# Reading the interface of a minibinder against a DUF1937 protein

The starting design is a helical minibinder of 81 residues, modelled against a DUF1937 family protein from Azospirillum. All structures and binding effects described here come from computation, and none has been measured.

Target sequence: MSFWYLATPYSLYAGGIDAAFRAACEQAAILLRSGIAVLSPIAHSHPISIHGGIDPLSHAIWLKADAPFMAAANGLIVCKLPGWTESYGVAEEIKAFEAMGKRVHYMQPGVVPAALLPDPEVLTATTCPLEMLG

Starting binder sequence: SMEELKAQFFAALAEVKDKRLKRLLKMLYDAIVAEGDKAKKVRILKKFYRWFDSVADQYSKAEQKYAYRSLSILDEMIALS

Here is the predicted structure of the unmutated complex.
Amino acid sequence: MSFWYLATPYSLYAGGIDAAFRAACEQAAILLRSGIAVLSPIAHSHPISIHGGIDPLSHAIWLKADAPFMAAANGLIVCKLPGWTESYGVAEEIKAFEAMGKRVHYMQPGVVPAALLPDPEVLTATTCPLEMLG
Amino acid sequence: SMEELKAQFFAALAEVKDKRLKRLLKMLYDAIVAEGDKAKKVRILKKFYRWFDSVADQYSKAEQKYAYRSLSILDEMIALS
């Protein structure tokens, strides 16, 4: 079983952290409806923070809590919601996944990355397809 | 914009030091740009992803980073086409 880790802005998101949570859930739902297994750390952490009484902006707590999920993920999907380039959390997630040598894939909000959609044929990657053409 | 994405692709490609991988990524770029059909562009890109995923651990982390960055930019270019 494999899944993608979904990075979206949170603490500096326009409209506040509740708006960030809703946007993360909306993007995760778009991906899930398309058949892409995804975990949004914000969709997980935000309601725990609000209802469990943890500071939603505690980077130390949430970095530790997220680490096992990041390690288990196939790779990272970065949704380019407004403010994503200024988000400390998104930048740290990109850095971590790149350090692990895992895929980092970028998407525009609402636009499912076509490269991640299910392939109707099972393909084996034994040789580079471009070398077969050459 | 398409212009910005193309510039980003070549900036990422410049960081790939392995000559064979750089050549293959450039060949991929050319194949995708030349292909007129969006669904075929996606199939070409997905096949390259599957191949590279199978061999990625043979490259340094820096090379993996820039290769995956290049591939993601190609997917964004296809979305705009």

Three binder helices meet the target. On helix 2, R20, L24, M27 and L28 lie against target C128, L130 and E131. On helix 3, F48 and W51 cover the target stretch from T127 to L130, while Y49 and D53 reach a target strand carrying R103 and H105. Helix 4 runs from target E98 and M100, along that strand, to target K80.

## Helix 4 and the target strand

Q: Binder K61 rests on target M100 and hydrogen-bonds to its backbone, binder Q64 lies against target G101, and binder R69 forms a salt bridge with target E98. What do K61->F, Q64->R and R69->I do together?

A: Predicted binding is about the same, so the starting design is kept. F61 covers target A99, M100 and G101, R64 only grazes G101, and I69 has no lasting partner. Binder K65 now forms a salt bridge with target E98, which may help offset the lost polar contacts.

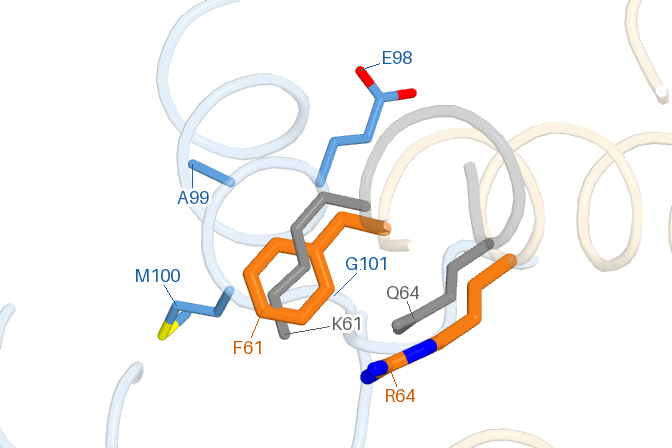
K61->F and Q64->R near target E98, A99, M100 and G101, with old side chains in gray, new ones in orange and target residues in blue. Each close-up shows one of several predicted models, with close polar atoms joined by dashes; the text counts only contacts that most of the models share.

Q: Binder L45 brushes target A115. Binder Y49 and D75 both hydrogen-bond to target H105 and touch A115, and Y49 also leans on target R103. How does a design with L45->F, Y49->F and D75->E fare?

A: It is strongly disfavored by the calculation and is dropped. No reliable bound arrangement emerges. Removing the tyrosine hydroxyl or adding bulk at position 45 could be responsible, but this design cannot separate the three mutations.

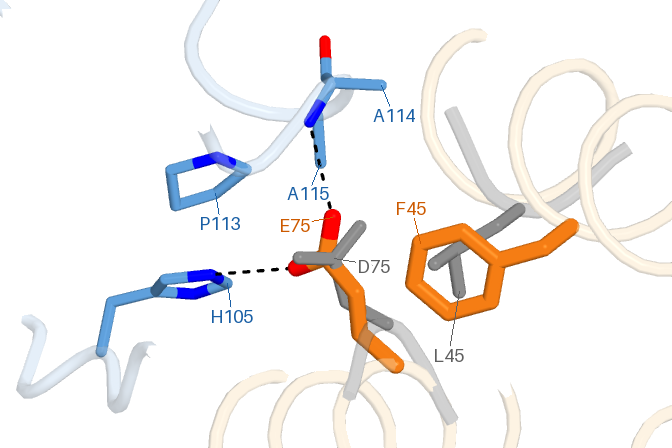
D75->E and L45->F near target H105, P113, A114 and A115.

Q: The ring of binder Y68 lies against target K102 and R103. What is the effect of Y68->Q?

A: The predicted effect is strongly negative, and Y68 stays. The binder can no longer be placed on the target with confidence. An aromatic ring offers a broad surface to the long side chains of lysine and arginine, which glutamine probably cannot match.

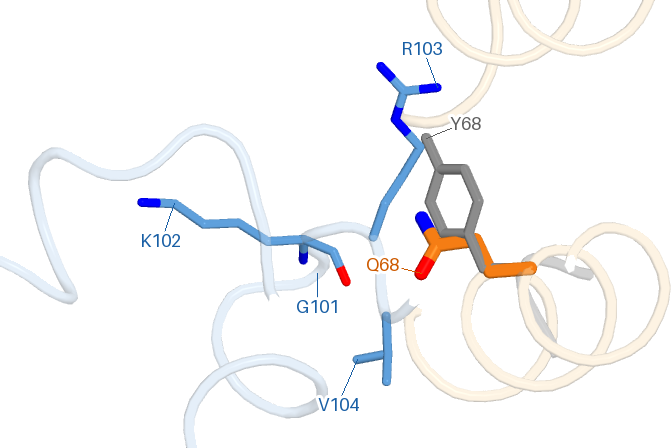
Y68->Q beside target G101, K102, R103 and V104.

Q: Binder A62, on helix 4, makes no consistent contact with the target. What happens with A62->E?

A: This design is superior by the score and becomes the best design so far, so E62 is carried forward. The glutamate has no steady target partner either, and the contacts do not explain the gain. One possibility is that it steadies helix 4 by pairing with binder K65, about a turn away.

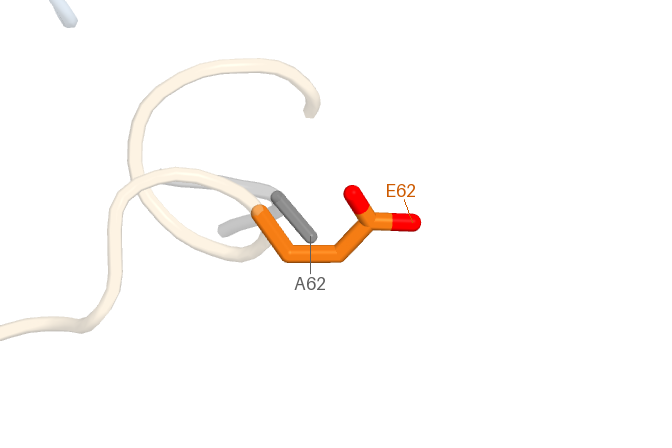
A62->E, with no target residue close enough to be drawn.

Q: In the best design so far, binder S72 sits lightly against target V104, H105 and Y106. How does S72->M change predicted binding?

A: Predicted binding is much weaker, and serine is retained. No dependable model of the complex results. The likely reason is that helix 4 passes too close to the strand here to make room for methionine.

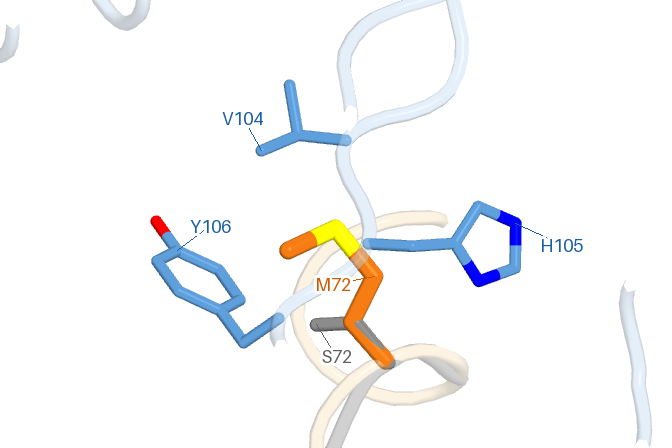
S72->M laid onto the earlier design's pose, with target V104, H105 and Y106.

## Around target E98, D119 and K80

Q: Binder K61 still touches target M100 and hydrogen-bonds to its backbone. What does K61->F do on its own?

A: The design is far inferior by the score and is set aside. It has no well-defined bound position. Phenylalanine cannot donate the lysine's hydrogen bond, but that is at most part of the reason, because the same mutation is tolerated alongside Q64->R and R69->I when position 62 is alanine. Its cost seems to depend on its neighbors.

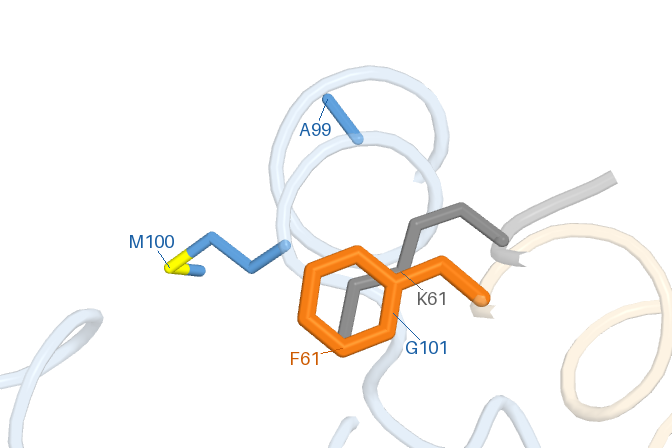
K61->F beside target A99, M100 and G101.

Q: Binder R69 pairs with target E98 in a salt bridge. What follows from R69->K?

A: Predicted binding is weaker, so R69 remains. K69 makes no steady target contact, and binder K65 takes over the salt bridge. Arginine's longer reach and forked tip probably suit this gap better. The bridge from position 69 may not be indispensable, since the earlier design containing R69->I holds level without it.

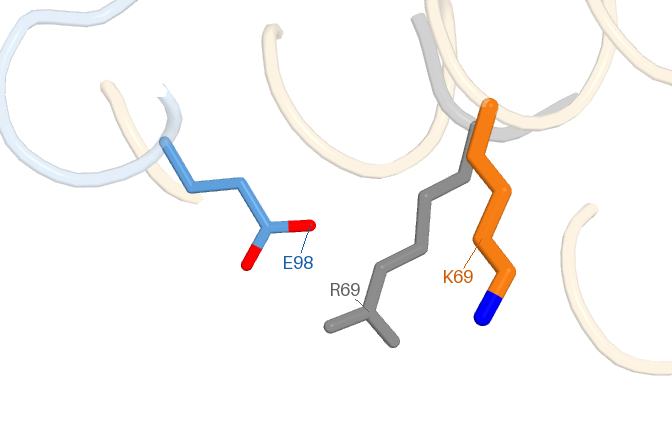
R69->K with target E98.

Q: On helix 3, binder R50 touches target D119 and L123 and forms a salt bridge with D119. How does R50->K compare?

A: The predicted effect is neutral, and the best design so far keeps R50. K50 has no persistent contact with the target, so the bridge apparently contributes little. Exposed ion pairs can be worth little because water already solvates both charges well.

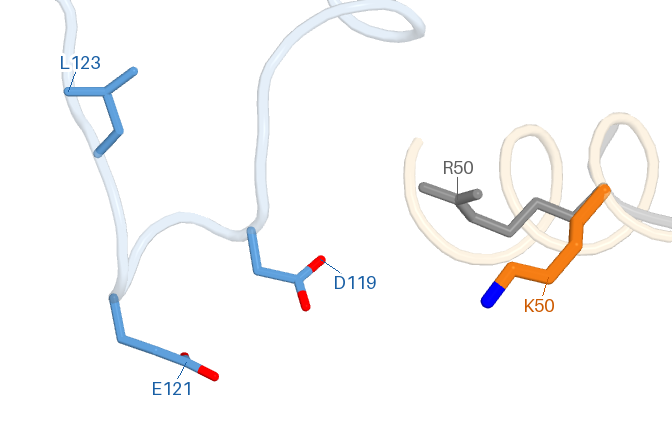
R50->K near target D119, E121 and L123.

Q: Binder E76 forms a salt bridge with target K80 and rests on target Y106, while binder L80 and S81, at the chain's end, have no steady target contacts. What comes of E76->Q, L80->A and S81->Q?

A: The predicted effect is positive, and all three mutations enter the best design so far. Q76 hydrogen-bonds to target K80 and still lies on Y106, which binder S72 now also settles against. Binder A80 and Q81 stay out of the interface. A neutral amide may be easier than a charge to tuck beside the ring, though no single mutation can be credited here.

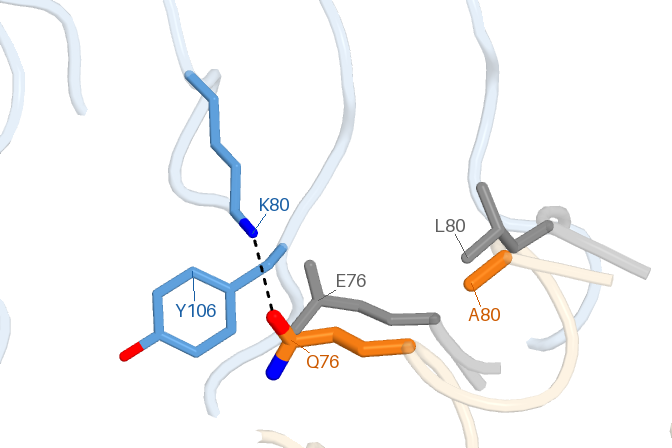
Binder E76->Q and L80->A, with target K80 and Y106.

Q: Binder K65 lies against target E98. How does the calculation treat K65->I?

A: It is strongly disfavored, and K65 is kept. I65 still touches target E98, but binder K61 leaves target M100 and moves its hydrogen bond to the A99 backbone, while binder Q64 loses target G101. The branched, uncharged side chain may shift this end of helix 4, and it also removes a positive charge near target E98.

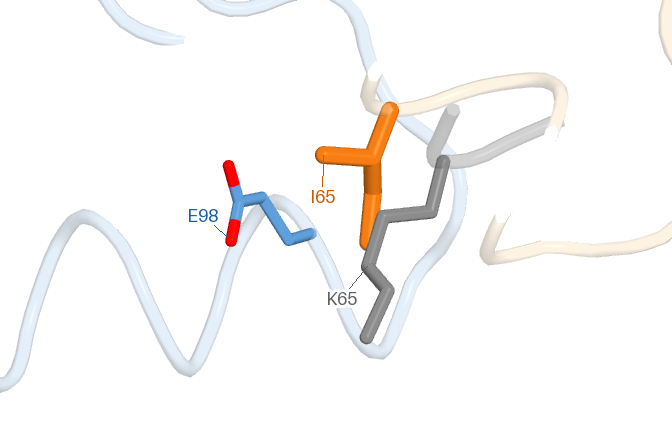
K65->I with target E98.

## The edges of the interface

Q: On helix 2, binder M27 rests against target L130. What does M27->R do?

A: The design is about level by the score, and M27 stays. R27 only skims target L130 and G134. Loosening this contact has little effect, which suggests that position 27 bears little of the load.

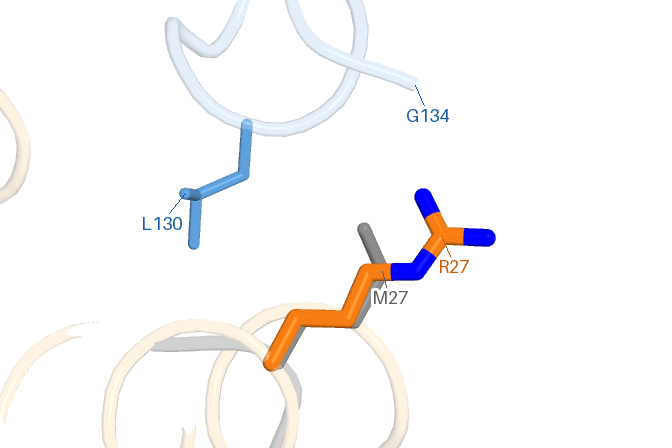
M27->R near target L130 and G134.

Q: Binder Q8, on helix 1, has no regular target contact. Binder R69 bridges to target E98, and binder Q76 hydrogen-bonds to target K80 and touches Y106. What is the result of Q8->R, R69->K and Q76->E?

A: Predicted binding is much weaker, and none of the three is kept. R8 brings a positive charge close to target K80, and K69 hardly reaches target E98. E76 regains the salt bridge with target K80 and stays on Y106, but binder S72 loses its contact with that ring. R69->K is already unfavorable alone, and charge repulsion and looser packing may add to the cost.

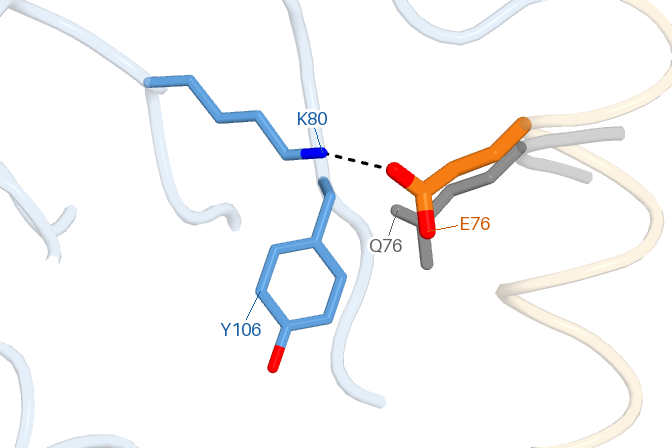
Q76->E with target K80 and Y106.

## Around target H105

Q: In the best design so far, binder D75 makes only glancing contact with target H105, P113 and A115. How does D75->E fare alone?

A: It is strongly favored by the calculation and gives a new best design so far. E75 hydrogen-bonds to target H105 and fits against both H105 and A115. The extra methylene probably lets the same acidic group reach the histidine comfortably. The earlier loss with L45->F, Y49->F and D75->E therefore more likely stems from one or both phenylalanines, although the surrounding sequence differs too.

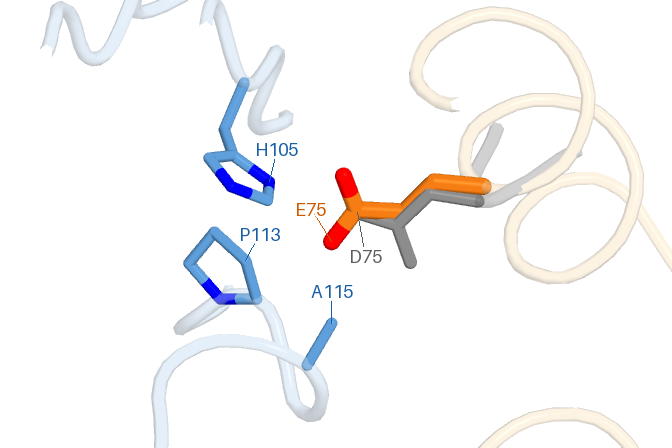
D75->E beside target H105, P113 and A115.

Q: Binder E75 now hydrogen-bonds to target H105 and lies against H105 and A115. What is the predicted effect of E75->I?

A: It is strongly negative, and E75 is retained. The calculation finds no convincing placement for the binder. Isoleucine offers nonpolar surface but no side-chain hydrogen bond, and its branched shape may also fit poorly.

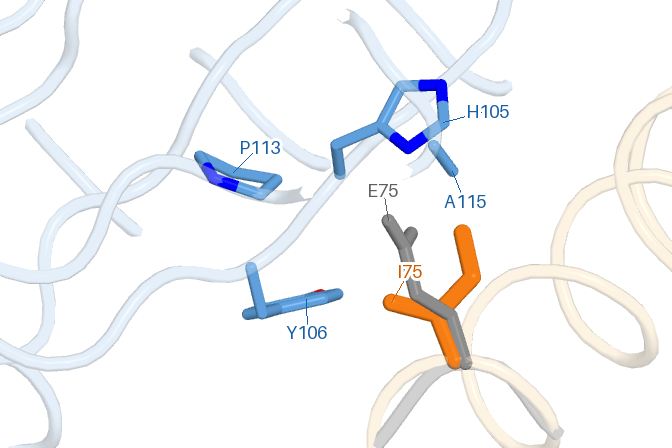
E75->I laid onto the earlier design's pose, with target H105, Y106, P113 and A115.

Q: Binder Y49, on helix 3, lies across target R103 and H105. How does a design with Y49->E compare?

A: It is far inferior by the score, so Y49 stays. E49 touches target R103 and forms a salt bridge with it, but no longer covers H105, and binder D53 loses its own bridge to R103. Binder S72 gains a hydrogen bond to target R103, while binder K47 leaves target L123 and P129 for V122, which binder R50 also meets. The mutation seems to trade one salt bridge for another while giving up the ring's packing.

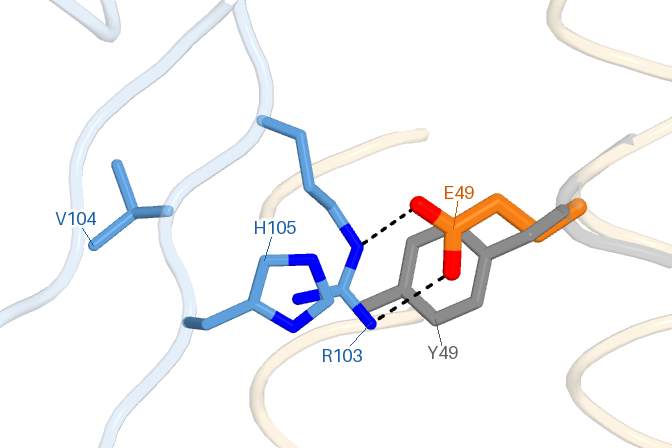
Y49->E with target R103, V104 and H105.

Q: Binder E75 still holds its hydrogen bond to target H105 and its contact with target A115. What happens with E75->K?

A: Predicted binding is much weaker, and glutamate is kept. No trustworthy bound structure is obtained. Lysine is long and flexible but carries the opposite charge, so the results with aspartate, isoleucine and lysine together suggest that this site needs both reach and a hydrogen-bond acceptor.

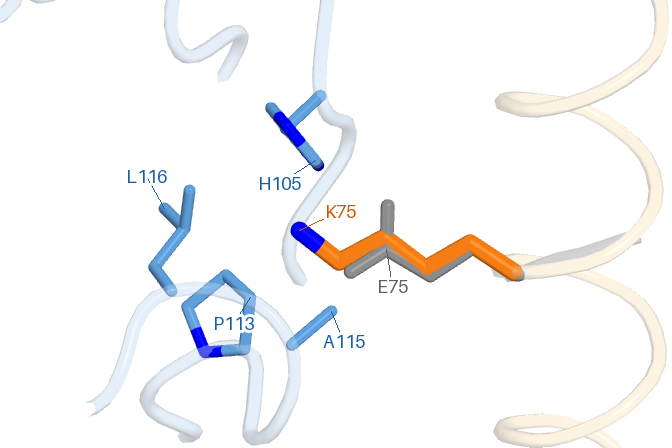
E75->K laid onto the earlier design's pose, with target H105, P113, A115 and L116.

## The whole interface

The best design overall carries A62->E, D75->E, E76->Q, L80->A and S81->Q. It is far superior to the starting design by the score, and its interface is predicted with confidence.

Final binder sequence: SMEELKAQFFAALAEVKDKRLKRLLKMLYDAIVAEGDKAKKVRILKKFYRWFDSVADQYSKEEQKYAYRSLSILEQMIAAQ

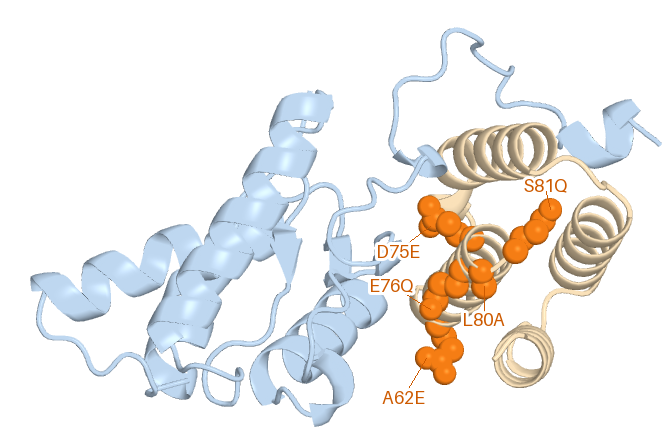
The whole final complex, with the target in pale blue, the binder in pale orange and the side chains that differ from the start as orange spheres.

The predictions favor a binder that fits closely along the target strand from R103 to Y106. That means glutamate at binder position 75 to reach target H105, tyrosines at 49 and 68 to lie against target R103, and a small residue such as serine at 72. Toward target E98 and M100, they favor long, positive side chains on the binder: K61, K65 and R69. Binder E62 helps for reasons the contacts do not show, and Q76 is favored as part of a group with A80 and Q81.

Binder positions 27 and 50 tolerate the mutations tried. Binder R20, L24, F48 and W51 cover the target from T127 to E131, and binder D53 pairs with target R103, but their preferences are untested.

The calculation disfavors replacing either tyrosine with the smaller polar residue tried, putting methionine at 72, placing isoleucine or lysine at 75, shortening R69 to lysine, and making a lone hydrophobic swap at 61 or 65. A positive charge near target K80 may also be worth avoiding, though that evidence comes only from a design with several mutations.